The target is a DUF1636 domain-containing protein from Alphaproteobacteria.

Target sequence: MSESCRPRLIICTTCRAGHALEEGAATPGARLHAALERVIEDAGAPVELQATACLANCDRGCSGAIAMRGKWTYLLGLLSPEHAADLLAYSAAYAASASGTVLPSRRPASLQRMVMGRVPPLEPAR

Starting nanobody, numbered sequentially along the chain: DVQLQASGGGSVQAGGSLRLSCVASQNISDFAIIGWYRQVPGSQRERVALIIDTYIRYAGSVEGRFTISRDNAKNSIYLQMNNLKPEDSAVYYCRALGSRDYWGQGTQVTVSS

In silico complex, binder last:
């Protein structure tokens, strides 16, 4: 039997969001990842958080992706650390959607334009 | 700025029921996470019940007895508490979290055996 998966929220922690930073300063992407860790733990939310290196979208704010077995993977941009709670709510809506599609009107207002692209599922979960 | 006004607390006997209400001064639909926490003096504030879009999360100790709900038209969050136990005695705080984090002032619930 295939196992059910939690949505995986992937955040680029090397993303400078188009800004130069002082040596040793946390990137905007690392700050977003830390904020998400706190919100996910506080809420007990069923979301798997993953850090990653550059997603080739640094000039468009913090970047990320959301994926789940059997669903479309969405590439996300225009993110910032204050979006952490909204991203968690978006992740819940994504998980509840059969295809992973969450129309702009169904997203938190701050995230209506964050989708940069999407990729079909490679194979359905078995 | 958003204000949260909690009410509905009080004293009840074990096995009784209470309904907590929290009224927001602005649209609660703007918040990603809404819900209820509680605190007993000398302890950390603990999660009781949260709504995260379509997910509803309960603390294990209250699941099956408490029901969280919302009414966006009234900008209100509710906690129906049934079959109350003395260990449910605490100050209950509503919370609305989005880009900013707002807390209500708290309402006391006291359950006597």
């Amino acid at each position: 039997m295939s196992e059910s998966c939690r949505p995986r929220l992937i955040i680029c922690t090397t993303c400078r969001a188009g800004h130069a930073l002082e040596e040793g300063a946390a990137t905007p992407g690392a700050r977003l990842h830390a904020a998400l860790e706190r919100v996910i733990e506080d809420a007990g939310a069923p979301v798997e958080l993953q850090a990653t290196a550059c997603l080739a979208n640094c000039d468009r704010g913090c970047s990320g992706a959301i994926a789940m077995r059997g669903k479309w993977t969405y590439l996300l941009g225009l993110l910032s650390p204050e979006h952490a709670a909204d991203l968690l709510a978006y992740s819940a809506a994504y998980a509840a959607s059969a295809s992973g599609t969450v129309l702009p009107s169904r997203r938190p207002a701050s995230l209506q334009r964050m989708v940069m692209g999407r990729v079909p599922p490679l194979e359905p979960a078995r | 700025d958003v204000q949260l006004q909690a009410s509905g607390g009080g004293s009840v006997q074990a096995g009784g029921s209470l309904r907590l209400s929290c009224v927001a001064s602005q649209n609660i639909s703007d918040f990603a996470i809404i819900g209820w926490y509680r605190q007993v003096p000398g302890s950390q504030r603990e999660r009781v019940a949260l709504i995260i879009d379509t997910y509803i999360r309960y603390a294990g100790s209250v699941e099956g007895r408490f029901t969280i709900s919302r009414d966006n038209a009234k900008n209100s969050i509710y906690l129906q508490m049934n079959n109350l136990k003395p260990e449910d005695s605490a100050v209950y705080y509503c919370r609305a979290l989005g880009s900013r984090d707002y807390w209500g002032q708290g309402t006391q619930v006291t359950v006597s055996s």

All structures and binding outcomes described here are computed, not measured.

The first design carries T54V/S99R. In the binder's CDR2, T54 grazes target A92 and A96, while S99 in CDR3 just reaches target E82. This design is predicted to outperform the starting nanobody, and it becomes the running best. V54 packs on target A92, and R99 lies against target E82 and forms a salt bridge with it. Either the added nonpolar contact or the charge pair could supply the gain.

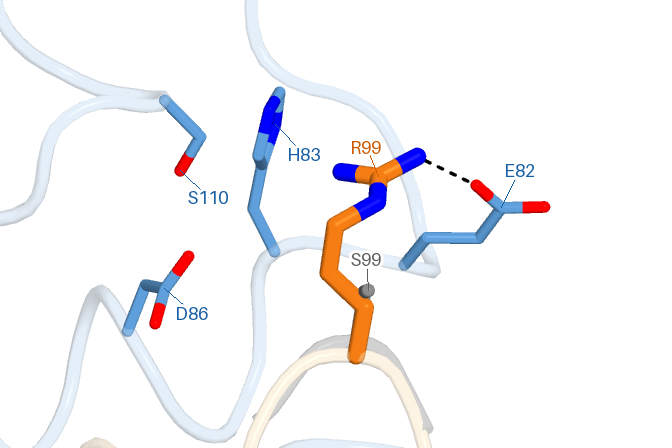
S99R near target E82, H83 and D86, with the old side chain gray, the new one orange and target residues blue. In every panel, a dashed line is a polar contact in that particular model; the text counts only contacts that most of the models share.

I33Y replaces a CDR1 residue that lightly touches target V39, A43 and L88. If the binder takes it on, engagement will likely be severely impaired. The model finds no reliable pose, so contacts cannot explain the loss, although tyrosine is considerably bulkier than isoleucine.

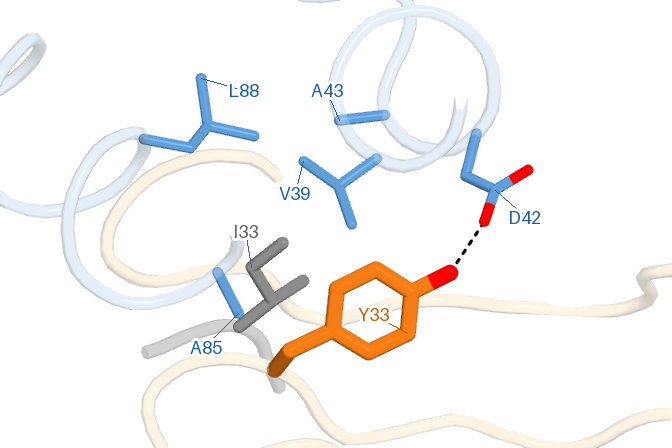
I33Y among target V39, D42, A43, A85 and L88.

I52P/Y55E/R57L changes CDR2 at three places. I52 packs on target L88, Y55 rests on target P46 and A92, and R57 touches target P46 while hydrogen bonding to the backbone of target G44. The model expects binding to fall sharply and cannot place the binder with confidence. Proline may distort the backbone, and glutamate puts a charge against a nonpolar surface, but the effects cannot be separated.

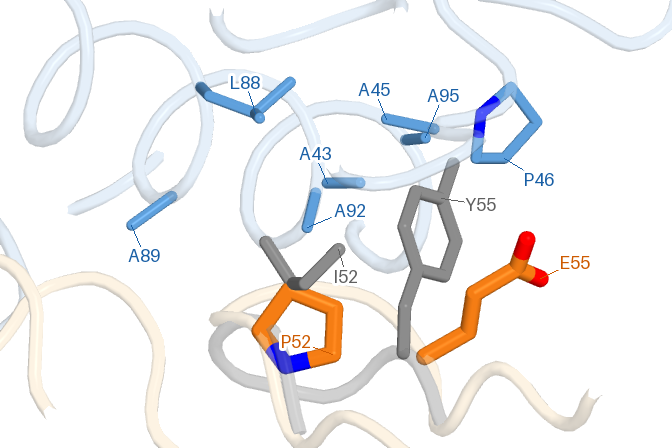
Y55E and I52P laid onto the earlier pose, near target P46, L88 and A92.

I33Y/G98R pairs the replacement beside target V39, A43 and L88 with one at a CDR3 glycine that brushes target A85. The mutant should bind far less avidly than the running best. No dependable pose emerges, and since I33Y alone does the same, this says little about R98.

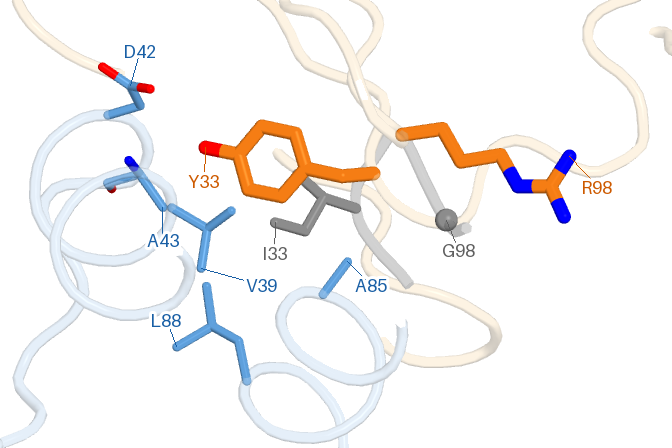
I33Y and G98R near target V39, D42, A85 and L88.

In D30G/D53Y/V54D, the binder's D30 has no steady contact, D53 packs on target A89 and A93, and V54 sits on target A92. This design is predicted to underperform the running best. G30 remains uninvolved, while Y53 packs on target A89, R106, R107 and P108 and hydrogen bonds to the backbone of both arginines. However, D54 loses hold of the target, and the binder's Y55 shifts off target P46 toward A93 and A96. The new contacts may not repay that displacement or the loss of the valine.

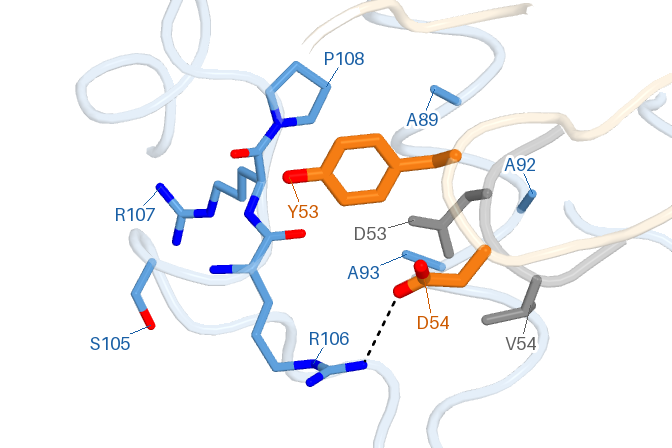
D53Y and V54D near target A89, A92 and R106 to P108.

R57V/R95M/R99Y replaces three binder arginines, which respectively hydrogen bond to target G44 and form salt bridges with target D42 and E82. With these replacements, engagement will likely be greatly weakened. There is no trustworthy pose, plausibly because two charge pairs and a hydrogen bond disappear together.

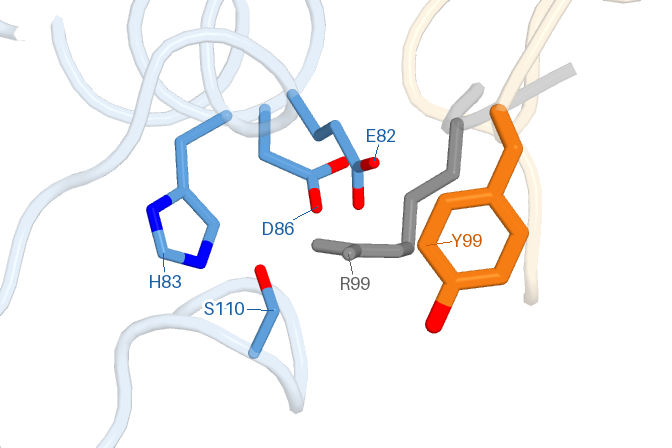
R99Y laid onto the earlier pose, near target E82, H83 and D86.

D53F/R57L/R99T alters the binder's contacts with target A89 and A93, G44 and P46, and E82, respectively. Here the model expects binding to fall. F53 extends its packing to target R106 and R107, L57 lies on target A45 and P46, and T99 still touches target E82. The hydrogen bond to G44 and the salt bridge to E82 are gone, suggesting that extra packing is a poor trade for these polar links.

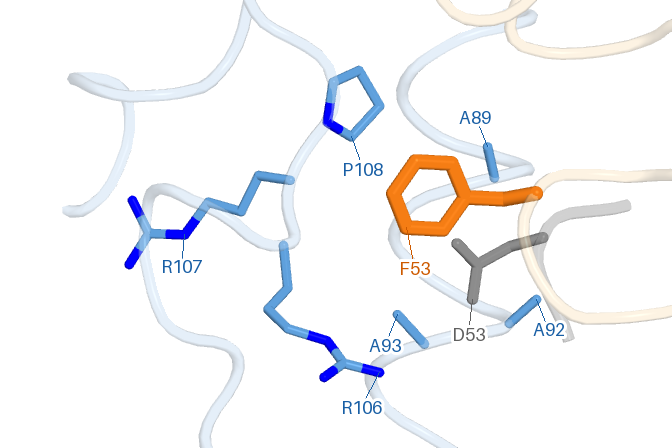
D53F near target A89, A93, R106 and R107.

L97Y/G98R enlarges two CDR3 neighbors: L97 packs on target A85, and G98 skims it. The mutant should bind much less avidly than the running best. Its pose is uncertain, though crowding against the target's helix is one possible cause.

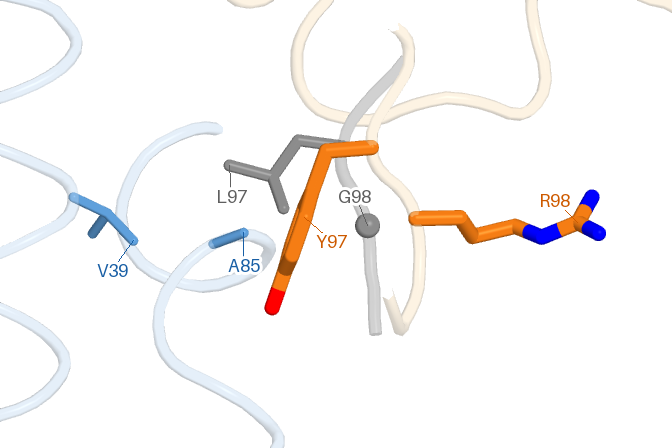
L97Y and G98R near target V39 and A85.

I52V/Y55A/G98T shrinks the binder residues on target L88 and on target P46 and A92, and adds a side chain beside target A85. The design is predicted to bind less well than the running best. V52 packs on target L88 and A89, and T98 hydrogen bonds to target D86, but A55 hardly reaches target A92 and leaves P46. The lost coverage at position 55 is a likely cost, though it is not isolated.

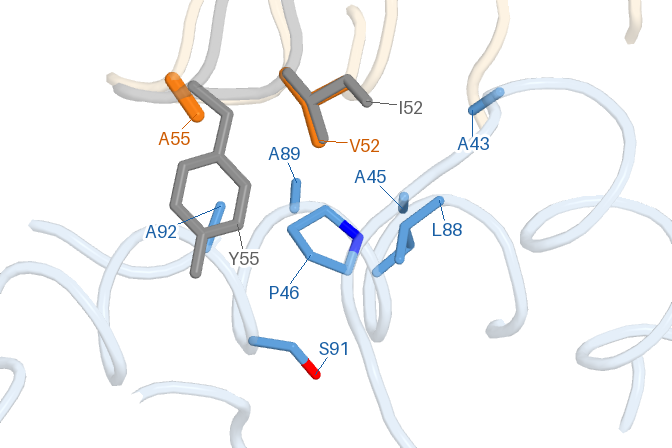
I52V and Y55A near target P46, L88, A89 and A92.

R95Y/R99N replaces the CDR3 arginines paired with target D42 and E82. If the binder takes on both replacements, engagement will likely suffer badly. The model settles on no firm pose, and neither neutral side chain can offer these acids a countercharge.

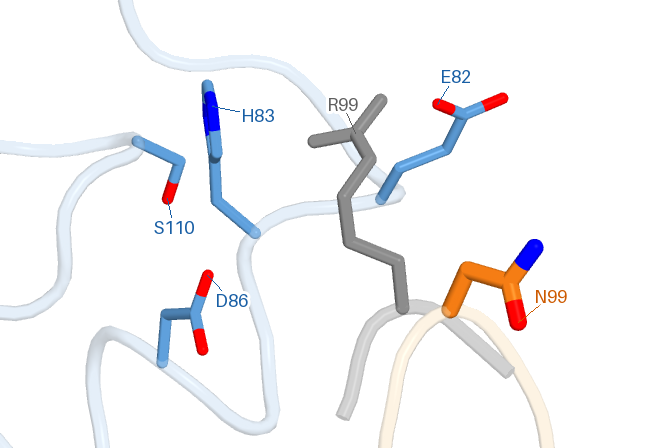
R99N laid onto the earlier pose, near target E82, H83 and D86.

In I33Y/Y55M/R100N, the binder's I33 grazes target V39, A43 and L88, Y55 packs on target P46 and A92, and R100 has no lasting contact. The model expects binding to rise, making this the running best. Y33 hydrogen bonds to target D42 and packs on A85 and L88, while M55 settles on target A45 and P46. N100 stays clear. The binder's I52 gains target A89, and its A32 loses target A85. Flexible, nonpolar methionine may suit the target's loop, but the contacts do not explain why Y33 is accommodated here and not earlier.

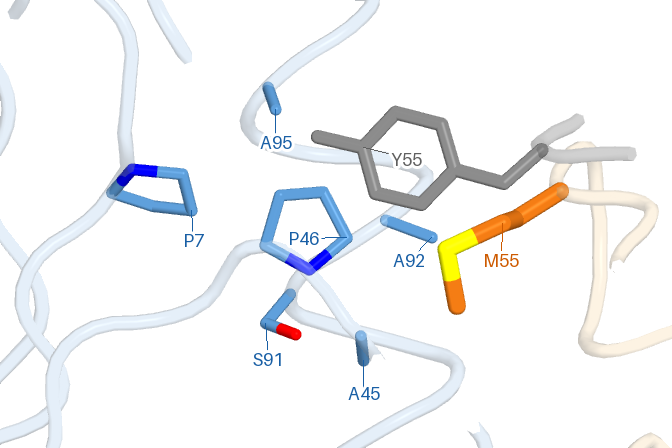
Y55M near target A45, P46 and A92.

G98R now comes alone, at a binder glycine that lightly touches target E82 and A85. The mutant should bind far less avidly than the running best. R98 only brushes target E82, A85 and D86, forming no salt bridge, while the binder's Y33, V54 and M55 each lose a packing contact. The long side chain, or the loss of glycine's flexibility, seems to unsettle the wider interface.

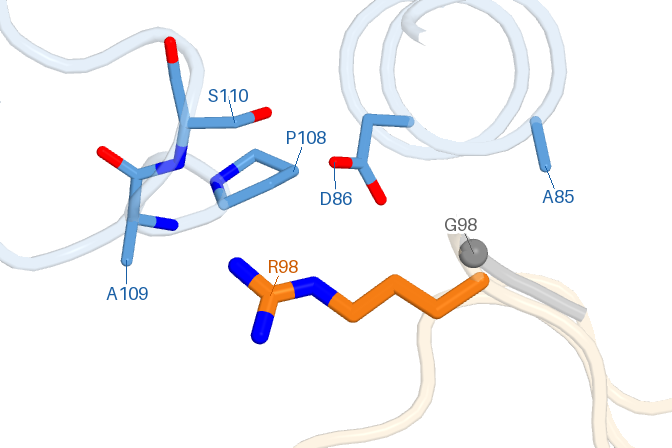
G98R near target A85, D86 and P108.

Y33I restores the binder's original residue in place of the tyrosine that hydrogen bonds to target D42 and packs on A85 and L88. This design is predicted to outperform the running best and takes its place. I33 only grazes target A85 and L88, and V54 loses its packing on target A92. In return, the binder's A32 regains target A85, R47 hydrogen bonds to the backbone of target A43, and D53 packs on target A93. The smaller residue probably lets its neighbors seat better, which suggests the earlier gain came from Y55M, R100N or both.

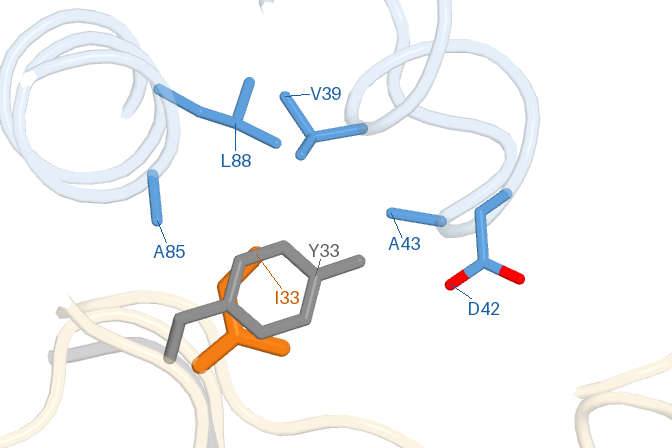
Y33I among target V39, D42, A43, A85 and L88.

D53S/G98V/R99Y comes next. The binder's D53 packs on target A89 and A93 and now forms a salt bridge with target R106, G98 skims target A85, and R99 pairs with target E82. With these replacements, engagement will likely be heavily impaired. No credible pose results, perhaps because two salt bridges vanish while position 98 gains bulk.

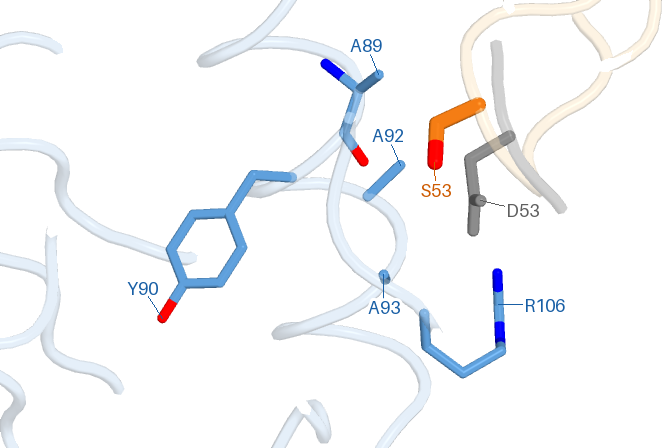
D53S laid onto the earlier pose, near target A89, A93 and R106.

R95S changes only the binder arginine paired with target D42. The model expects binding to drop steeply and gives no assured pose. Serine is short and uncharged, and every replacement tried here accompanies a large loss, so this salt bridge appears to be an anchor.

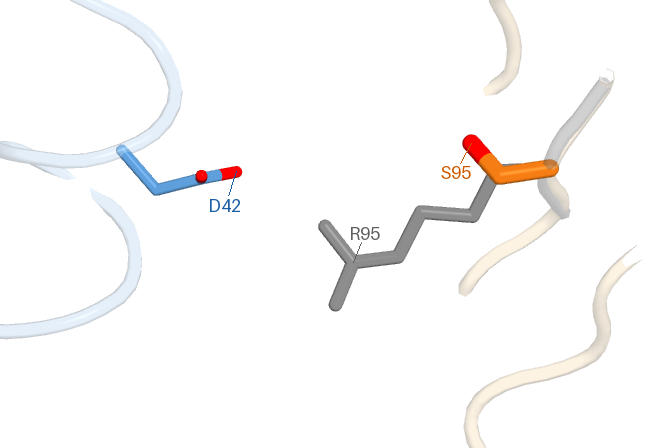
R95S laid onto the earlier pose, beside target D42.

A32W replaces a small CDR1 residue that packs on target A85 and D86. The mutant should bind much less avidly than the running best. It cannot be placed reliably, probably because a spot this close to the target's helix has no room for an indole ring.

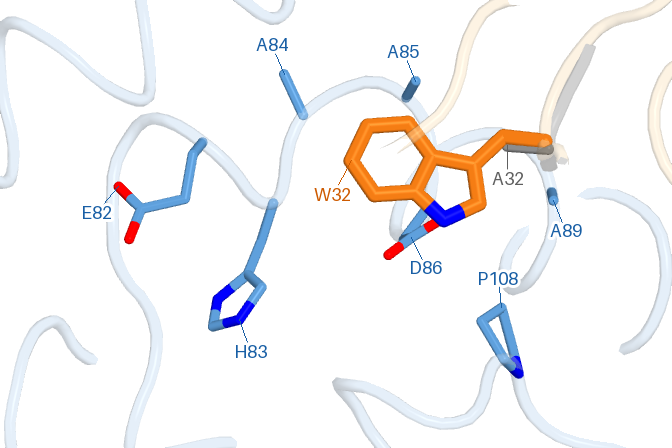
A32W laid onto the earlier pose, near target A85, D86 and A89.

L50F/R99N changes a CDR2 leucine on target A43 and the CDR3 arginine paired with target E82. This design is predicted to fall far short of the running best. F50 still packs on target A43, but N99 only grazes target E82, H83, D86 and S110. In the binder's framework, Y37 loses its hydrogen bond and packing with target D42, and R47 loses its hydrogen bond to target A43. The larger ring may displace these neighbors, compounding the loss of the salt bridge.

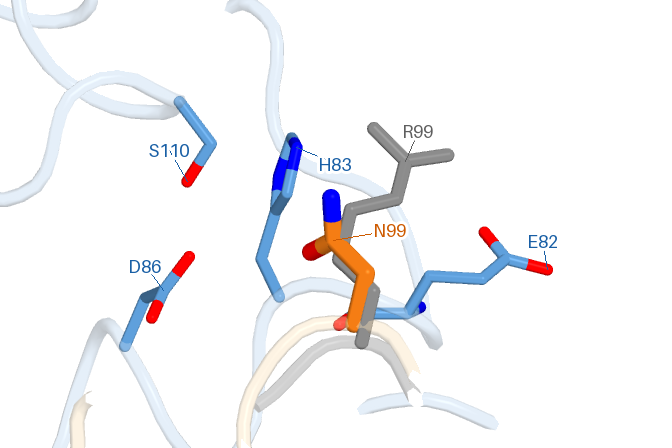
R99N near target E82, H83, D86 and S110.

The best design overall carries T54V/Y55M/S99R/R100N. It has a confidently modelled interface and is predicted to bind far better than the starting nanobody.

Final sequence: DVQLQASGGGSVQAGGSLRLSCVASQNISDFAIIGWYRQVPGSQRERVALIIDVMIRYAGSVEGRFTISRDNAKNSIYLQMNNLKPEDSAVYYCRALGRNDYWGQGTQVTVSS

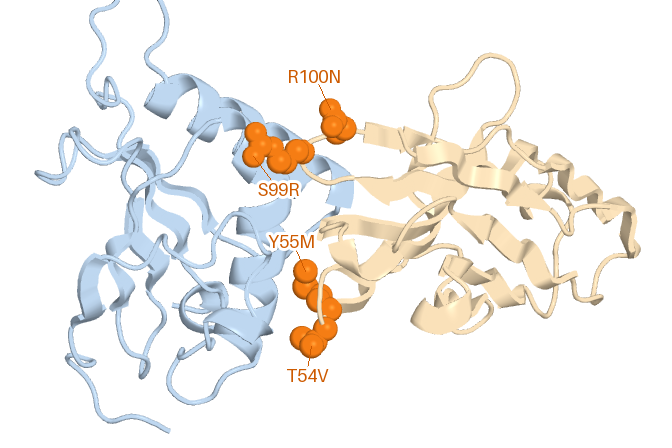
The final complex, with the target pale blue, the binder pale orange and the side chains that differ from the start as orange spheres.

Against this target, the predictions favor close packing on an alanine-rich surface, secured by complementary charges. The clearest case is the binder's R95 on target D42, supported by a hydrogen bond from Y37 and by R47 bonding to the backbone of target D42 and A43. They also favor keeping R99 opposite target E82, D53 opposite target R106, and R57 as a donor to the backbone of target G44, though those three were replaced only in combination with other changes.

For packing, the model prefers aliphatic binder residues: L50 on target A43, I52 on L88 and A89, L97 on A85, and a long, flexible M55 across A45, P46 and A92. V54 and N100 are carried along without separate evidence of benefit. The predictions favor keeping alanine at binder position 32, isoleucine at 33 and glycine at 98. They argue against bulky side chains there, against neutralizing the salt bridges, and against adding contacts that cost neighboring residues their own.